The starting design is an antibody Fv that sits against a largely helical face of its target, a DUF4911 domain-containing protein from a Nitrospinota bacterium. Every structure and binding outcome here is a computed prediction, and none has been measured.

Target: MSLAHKPASTRAQRILLRCAPSVIADVHAIVEACDNVAVVRTLDPEQSVVEIIATPDTFADALGLAQSLERILGAEILHPRPGAASGN

Starting design: VH: QVHLVQSGAEVKKPGASVKVSCKASGYTFTDYLFHWVRQAPGQRLEWMGWILPGFGKARYSQKFQDRVTITRDTSASTAYMELSSLRSEDTAVYYCALFWNPKSPTYFDIWGQGTMVTVSS VL: DIVMTQSPDSLAVSLGERATINCKSSQNRYDSKYTSDRLAWYQQKPGQPPKLLFYWASTRASGVPDRFSGSGSGTDFTLTISSLQAEDVAVYYCHQDPLSSSTFGGGTKVEIK

Predicted starting complex, target first:
């Protein structure tokens, strides 16, 4: 038993990202190019909100990717809030 | 001042490979996508692909995906483009380019000086 | 893939006269959310890398002189130099999105008559 009786979380974790409608396709292209980090879908094309879905094992990488999208595409992470501790 | 400085001109034979470097300075290397674009003499500009330096992941144009590999070395702030199985029609100037502007996030803003690659027998 | 067709292939214009360059896209480039078209213009002088002039069809990049203007929408776009100067001798390219299926027009060479 490698785990000391703590249940491992296997639930998907989400990141919500606001971005301009004109860059939604670019967000998808960048996330999809980063193999096995996360799945991306558009929640609201009018409000330009996309969801990036990761496992607990990939969440840190997915969050780093979302932070890169803020710098590269002018996106805004809506959830989790900046500076908030991860609830894992 | 943001600068992209590319490696020098190369002469190659058909069937060989070439690897062009692009060294970035004046900013945080991992914050920008690096694009590679080429231009054969008298021809239009052709996009080849990009890399996200923080993750080392690249996306390639369909035309080049079987022959191009784009990589980076974050400790050297340098991106690389390698094109294999060279042919005479690969004779071109190869550019690296990047952008960082929320109002023009998908358009190239900063370009390297270009690297001439000549493929001849 | 989106095909970008420029016309003319070359253009000779007297100093001080108007130069007009056209670009036609095989697909509509308009983005209704930004009320703008996803199209850029580049200038390239011999031996130099391209320089961005306009993005979103008509938005001027930093340092681009007022004599340049970008216009058009949908599938038909125009770059205009209202009074050609010697330093404007170059090849001009239209361009759409670099991230998915980036394509450039064939270029228009502008020369002094």
């Amino acid at each position: 038993m490698s785990l000391a009786h703590k249940p491992a979380s296997t639930r998907a974790q989400r990141i919500l990202l606001r971005c301009a409608p004109s860059v939604i396709a670019d967000v998808h292209a960048i996330v999809e190019a980063c193999d096995n980090v996360a799945v991306v879908r558009t929640l609201d094309p009018e409000q330009s909100v996309v969801e990036i879905i990761a496992t607990p094992d990939t969440f840190a990488d997915a969050l780093g990717l979302a932070q890169s999208l803020e710098r590269i595409l002018g996106a805004e992470i809506l959830h989790p809030r900046p500076g908030a501790a991860s609830g894992n | 001042q943001v600068h992209l400085v590319q490696s020098g001109a190369e002469v190659k034979k058909p069937g060989a490979s070439v690897k062009v470097s692009c060294k970035a300075s004046g900013y945080t290397f991992t914050d920008y996508l690096f694009h590679w674009v080429r231009q054969a003499p008298g021809q239009r500009l052709e996009w080849m692909g990009w890399i996200l330096p923080g993750f080392g992941k690249a996306r390639y144009s369909q035309k080049f995906q079987d022959r191009v590999t784009i990589t980076r070395d974050t400790s050297a702030s340098t991106a690389y483009m390698e094109l294999s199985s060279l042919r005479s029609e690969d004779t071109a100037v190869y550019y690296c380019a990047l952008f960082w502007n929320p109002k023009s996030p998908t358009y190239f803003d900063i370009w390297g000086q270009g690297t001439m690659v000549t493929v001849s027998s | 893939d989106i095909v970008m067709t420029q016309s003319p292939d070359s253009l000779a214009v007297s100093l001080g006269e108007r130069a007009t360059i056209n670009c036609k896209s095989s697909q509509n480039r308009y983005d209704s959310k930004y009320t703008s078209d996803r199209l850029a213009w580049y200038q390239q002088k011999p031996g130099q890398p391209p320089k961005l002039l306009f993005y979103w069809a008509s938005t001027r990049a930093s340092g681009v002189p007022d004599r340049f203007s970008g216009s058009g929408s949908g599938t038909d776009f125009t770059l205009t130099i209202s009074s050609l100067q010697a330093e404007d001798v170059a090849v001009y390219y239209c361009h759409q999105d670099p991230l998915s299926s980036s394509t450039f027009g064939g270029g228009t060479k502008v020369e002094i008559k």

Numbering runs sequentially along each chain, not by an antibody scheme. Binder residues are labelled heavy or light, and unlabelled residues belong to the target.

Heavy W50 lies on I30 and A33, heavy L33 and L52 meet I72, and heavy F55 covers C34, D61, G64 and L65, with heavy K57 also against C34. Light K33, Y34 and L99 touch P21, S22 and D26, respectively. Salt bridges join heavy D31 to R71 and light R38 to D26. This is the first template, the best design so far, on which mutants are built.

## Mutant 1

The heavy changes are D to Y at position 31, A to V at 58 and W to E at 100, with light Y to E at 34. Only heavy D31 and light Y34 have steady partners beforehand, R71 and S22. Carrying these changes, the binder is predicted to bind worse than the template. No reliable pose emerges, so the cause is unclear.

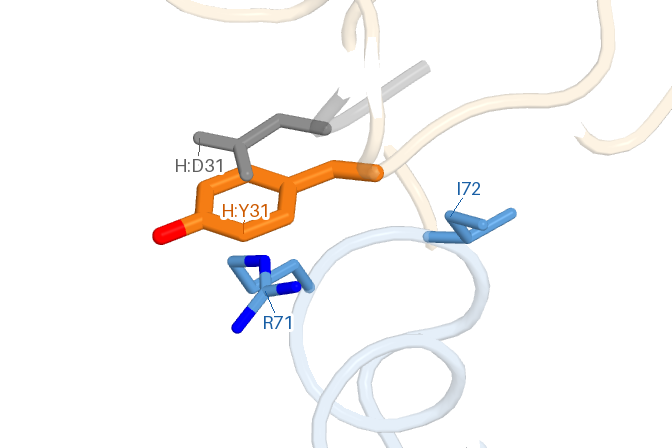
Heavy D to Y at 31, overlaid on the template pose near R71 and I72, with the old side chain gray, the new orange and the target blue. Each close-up shows one of several predicted models, with close polar atoms joined by dashes; only those that persist from model to model count as bonds in the text.

## Mutant 2

Heavy D to Y at position 31 comes with light K to F at 33, replacing the partners of R71 and P21. The predicted strength of binding shrinks. The binder cannot be placed with confidence, though the missing salt bridge is a suspect shared with mutant 1.

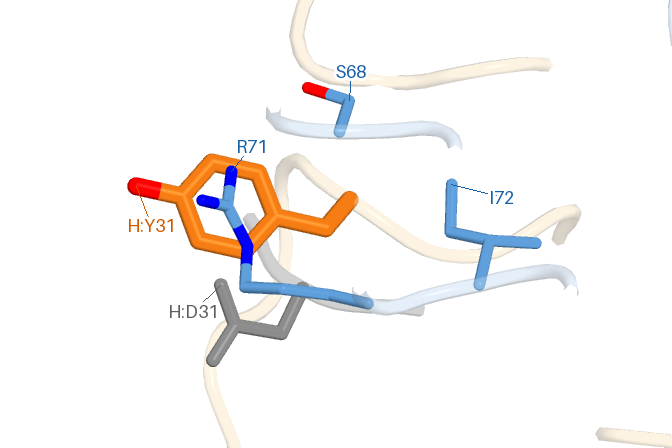
Heavy D to Y at 31, overlaid on the template pose near S68, R71 and I72.

## Mutant 3

Heavy W to K at position 50 replaces the ring lying on I30 and A33. The modelled interface holds less well. The pose is uncertain, but a flexible, charged lysine is probably a poor cover for this nonpolar patch.

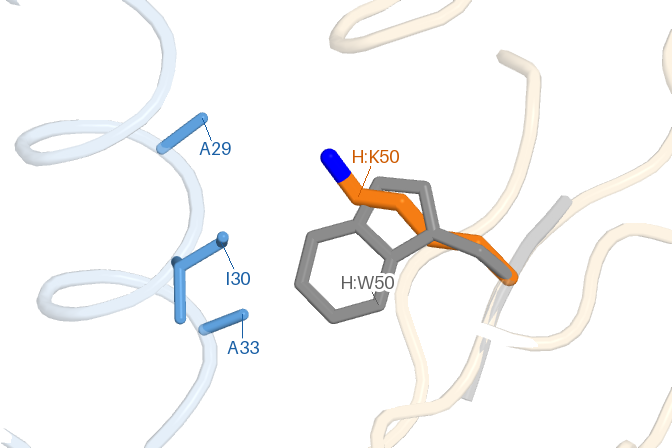
Heavy W to K at 50, overlaid on the template pose near A29, I30 and A33.

## Mutant 4

Heavy Y to H at position 32 alters a residue that only grazes I72. This mutant should bind far more tightly, by prediction, and becomes the template. Histidine also just grazes I72, but heavy F99 now settles against I72 and L73. The smaller ring may act indirectly, giving its neighbour room to reach them.

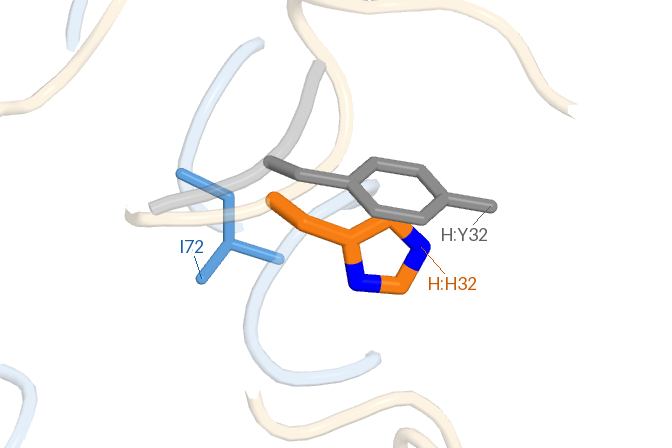
Heavy Y to H at 32, beside I72.

## Mutant 5

Light R to P at position 38 replaces the arginine paired with D26. The computed verdict is strongly unfavorable. Proline makes no lasting contact, heavy W50 leaves I30, and heavy F99 leaves I72 and L73. The salt bridge may position the whole Fv, although proline could also distort the loop.

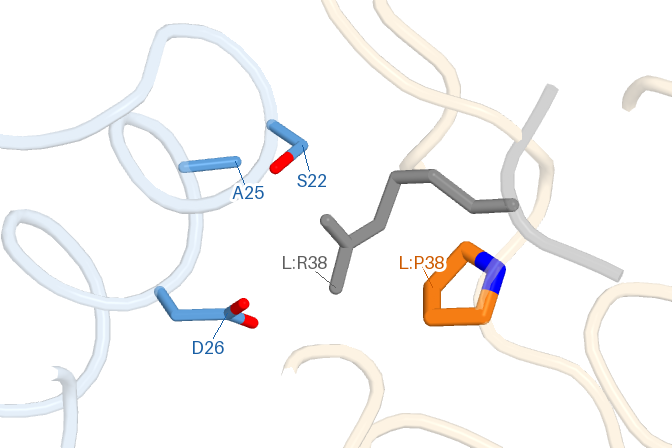
Light R to P at 38, with S22, A25 and D26.

## Mutant 6

The heavy changes are D to N at position 31, L to R at 33 and P to K at 105, with light T to R at 35. Heavy D31 pairs with R71, heavy L33 touches I30 and I72, heavy P105 touches V23 and L73, and light T35 has no steady partner. The modelled interface is much less stable. No trustworthy pose results, but putting charges against hydrophobic residues is a likely cost.

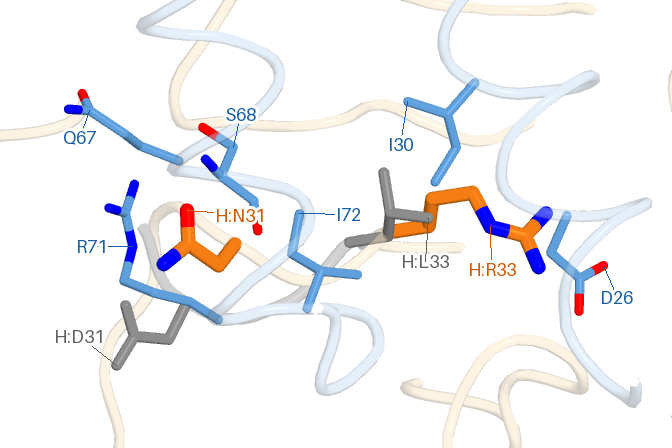
Heavy L to R at 33 and D to N at 31, overlaid on the template pose near I30, R71 and I72.

## Mutant 7

Heavy D to Y at position 31, L to Y at 52 and K to L at 57 join light L to I at 99. In that order, the old residues pair with R71, skim the patch around L65, touch C34, and rest on D26 and I30. With these changes, the binder is expected to bind far worse. Without a dependable pose, the blame cannot be divided.

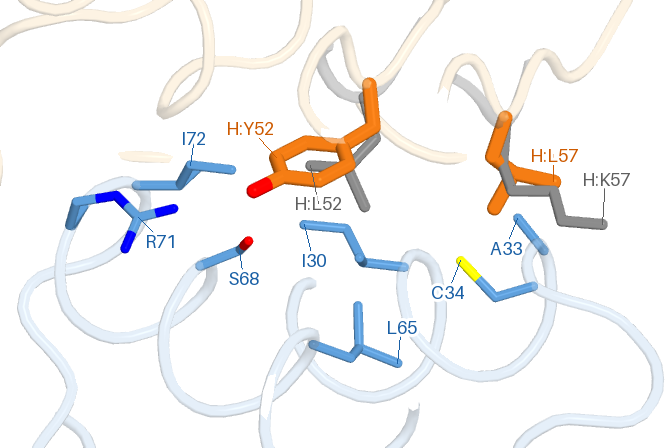
Heavy L to Y at 52 and K to L at 57, overlaid on the template pose near I30, C34, L65 and I72.

## Mutant 8

The heavy changes are W to L at position 50, R to F at 59 and P to Y at 105, with light K to N at 33. The old heavy residues together cover I30, A33, V23 and L73, while light K33 has no steady contact in this template. Predicted binding strength falls sharply. Heavy F59 keeps A33, heavy Y105 moves to S22 and light N33 finds P21, but heavy L50 and F99 come off the target. Lost hydrophobic cover probably outweighs the new contacts.

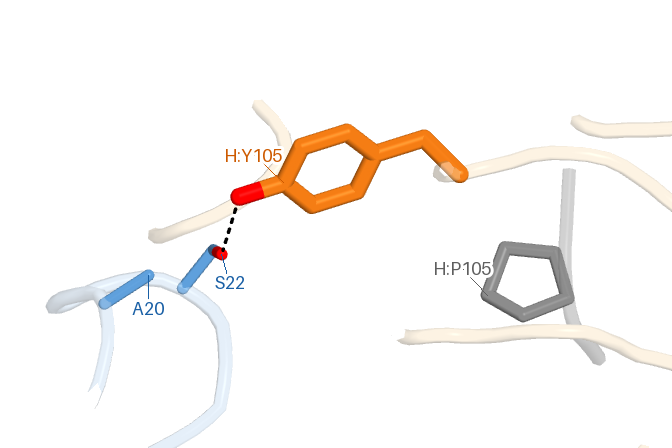
Heavy P to Y at 105 near A20 and S22, with the template overlaid on the new pose.

## Mutant 9

Heavy L to F at position 52 accompanies heavy P to A at 105. The leucine skims I30, C34, L65, S68 and I72, and the proline rests on V23 and L73. The interface binds worse in the model. Phenylalanine presses into the patch that leucine only skimmed, but alanine makes no steady contact, heavy L33 loses I72, and heavy F99 loses I72 and L73. The proline may help brace its loop.

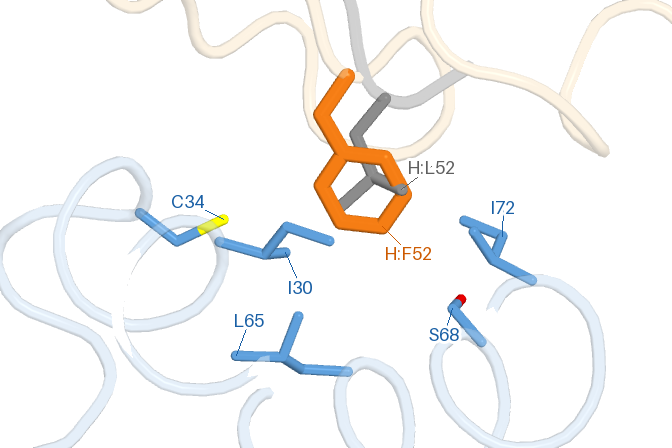
Heavy L to F at 52, among I30, C34, L65, S68 and I72.

## Mutant 10

Heavy L to F at position 52 again replaces the loosely fitting leucine, now with heavy N to K at 101, a site without steady contact. This mutant is expected to bind less tightly. The ring fits as before and lysine finds no partner, while heavy F99 loses I72 and L73 and heavy P105 loses V23. The third heavy loop may be displaced.

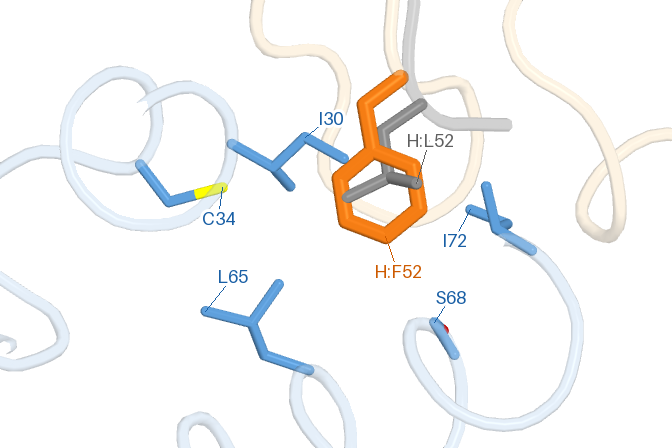
Heavy L to F at 52, facing I30, C34, L65, S68 and I72.

## Mutant 11

The same heavy L to F at position 52 is paired with light P to L at 98, where proline has no steady contact. The predicted verdict is favorable, and both changes enter the template. Phenylalanine fills its patch, light L98 brushes A25 and D26, and the light L99 backbone hydrogen-bonds to D26. Heavy W50 gains A29 and heavy K57 gains A33, although heavy F99 loses L73 and heavy P105 loses V23. Removing proline may let the light loop adjust to D26, but neither change is tested alone.

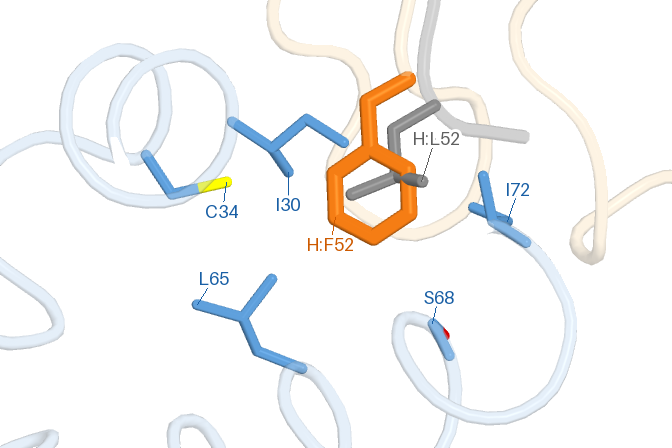
Heavy L to F at 52, with I30, C34, L65, S68 and I72.

## Mutant 12

Heavy L to P at position 33 replaces a side chain resting on I30. The computed interface is far less stable. No convincing pose is found, and proline may both sacrifice that contact and strain the backbone.

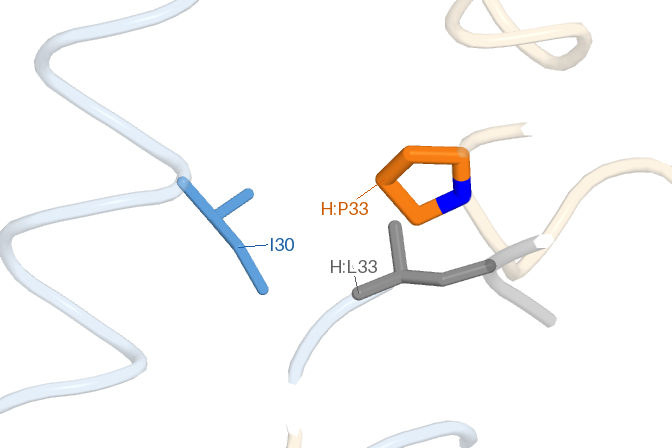
Heavy L to P at 33, beside I30.

## Mutant 13

Heavy W to L at position 100 shrinks a residue with no steady target contact. Carrying it, the binder is predicted to bind worse. Leucine makes none either, so the contacts do not explain the loss.

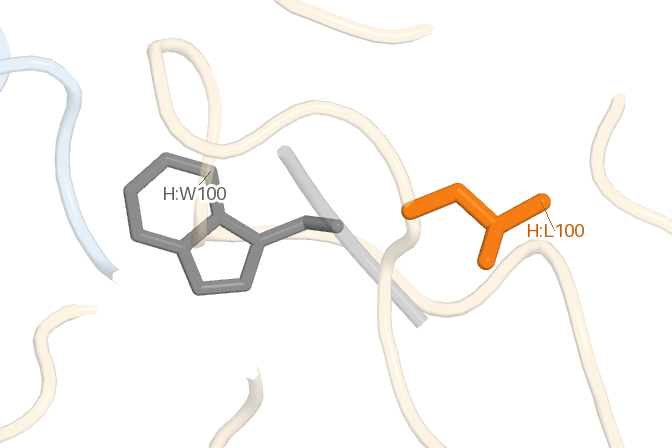
Heavy W to L at 100, with the template overlaid on the new pose and no target residue close enough to draw.

## Mutant 14

The heavy changes are G to E at position 54, K to G at 103 and Y to Q at 107, with light S to N at 32. Of the old residues, only heavy K103 reaches the target, brushing A20, L73 and G74. Predicted binding strength grows, and all four changes join the template. Heavy E54 lies against S68 and forms a salt bridge with R71. Heavy G103 grazes L73 and G74, light N32 grazes P21, and heavy Q107 has no steady partner. The new charge pair is an attractive explanation, though it is not isolated.

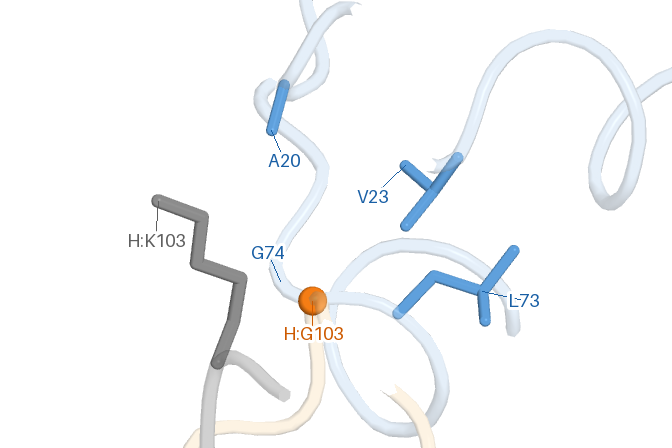
Heavy K to G at 103, with A20, V23, L73 and G74.

## Mutant 15

Light S to G at position 101 removes a side chain with no lasting target contact. The modelled interface binds about the same, and the template keeps serine. Glycine also stays clear of the target, suggesting that little depends on this side chain.

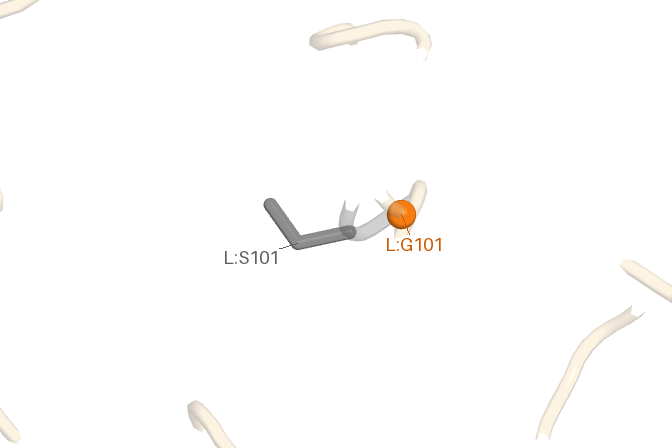
Light S to G at 101, with no target residue close enough to draw.

## Mutant 16

Heavy G to Y at position 103 comes with light L to P at 99. The glycine grazes L73 and G74, while the leucine touches D26 and I30 and hydrogen-bonds to D26 through its backbone. By prediction, this mutant should bind less tightly. Tyrosine meets A20 and V23 and hydrogen-bonds to S22, and its neighbours gain contacts too. Proline touches A25 and D26 but loses I30 and, lacking an amide hydrogen, the backbone bond. Those losses may outweigh the gains.

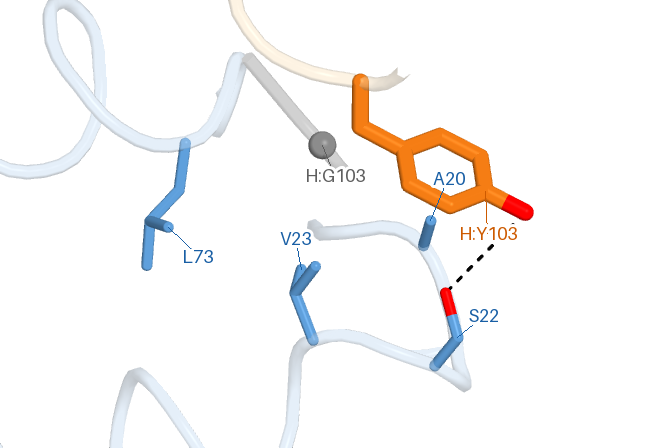
Heavy G to Y at 103, with A20, S22, V23 and L73.

## Mutant 17

Heavy D to S at position 31 and F to Y at 55 join light L to K at both 98 and 99. Heavy D31 pairs with R71, heavy F55 covers C34, V37, D61, G64 and L65, and the light leucines lie by A25, D26 and I30. The predicted interface is much less stable. The pose is unresolved, but a lost salt bridge, a crowded hydroxyl and charge beside I30 could all contribute.

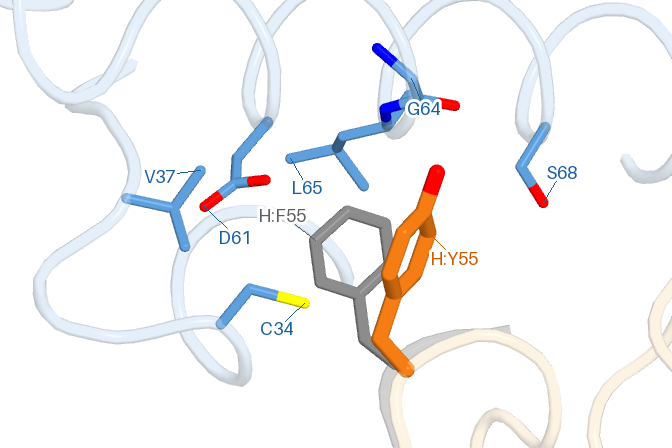
Heavy F to Y at 55, overlaid on the template pose near C34, V37, D61, G64 and L65.

## The final design and what the target wants

Mutant 14 is the overall best, with a confidently modelled interface and far better predicted binding than the start. It carries heavy H32, F52, E54, G103 and Q107, and light N32 and L98.

Final design: VH: QVHLVQSGAEVKKPGASVKVSCKASGYTFTDHLFHWVRQAPGQRLEWMGWIFPEFGKARYSQKFQDRVTITRDTSASTAYMELSSLRSEDTAVYYCALFWNPGSPTQFDIWGQGTMVTVSS VL: DIVMTQSPDSLAVSLGERATINCKSSQNRYDNKYTSDRLAWYQQKPGQPPKLLFYWASTRASGVPDRFSGSGSGTDFTLTISSLQAEDVAVYYCHQDLLSSSTFGGGTKVEIK

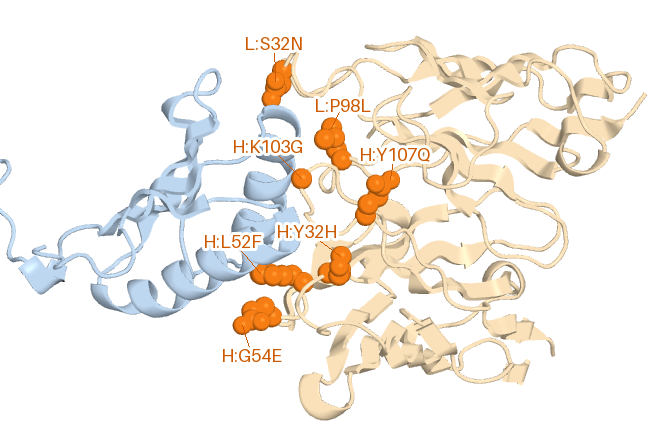
The final complex, with the target pale blue, the binder pale orange and side chains that differ from the start as orange spheres.

The predictions favor a hydrophobic centre, with aromatic rings at heavy 50, 52 and 55 and leucines at heavy 33 and light 99 covering the surface around I30, A33, C34, L65 and I72. Phenylalanine at heavy 52 comes out ahead only alongside light L98. Histidine beats tyrosine at heavy 32, the one gain traced to a single change, and tryptophan beats leucine at heavy 100 despite making no steady contact.

Around that centre they favor complementary charges: acids at heavy 31 and 54 for R71, arginine at light 38 and a free backbone amide at light 99 for D26, and, in the final model, lysine at heavy 57 for D35. They disfavor charged or smaller side chains in the hydrophobic centre, and proline at heavy 33, light 38 and probably light 99. Heavy D31 and P105 also look worth keeping, since every mutant replacing either fares worse, though always with other changes present.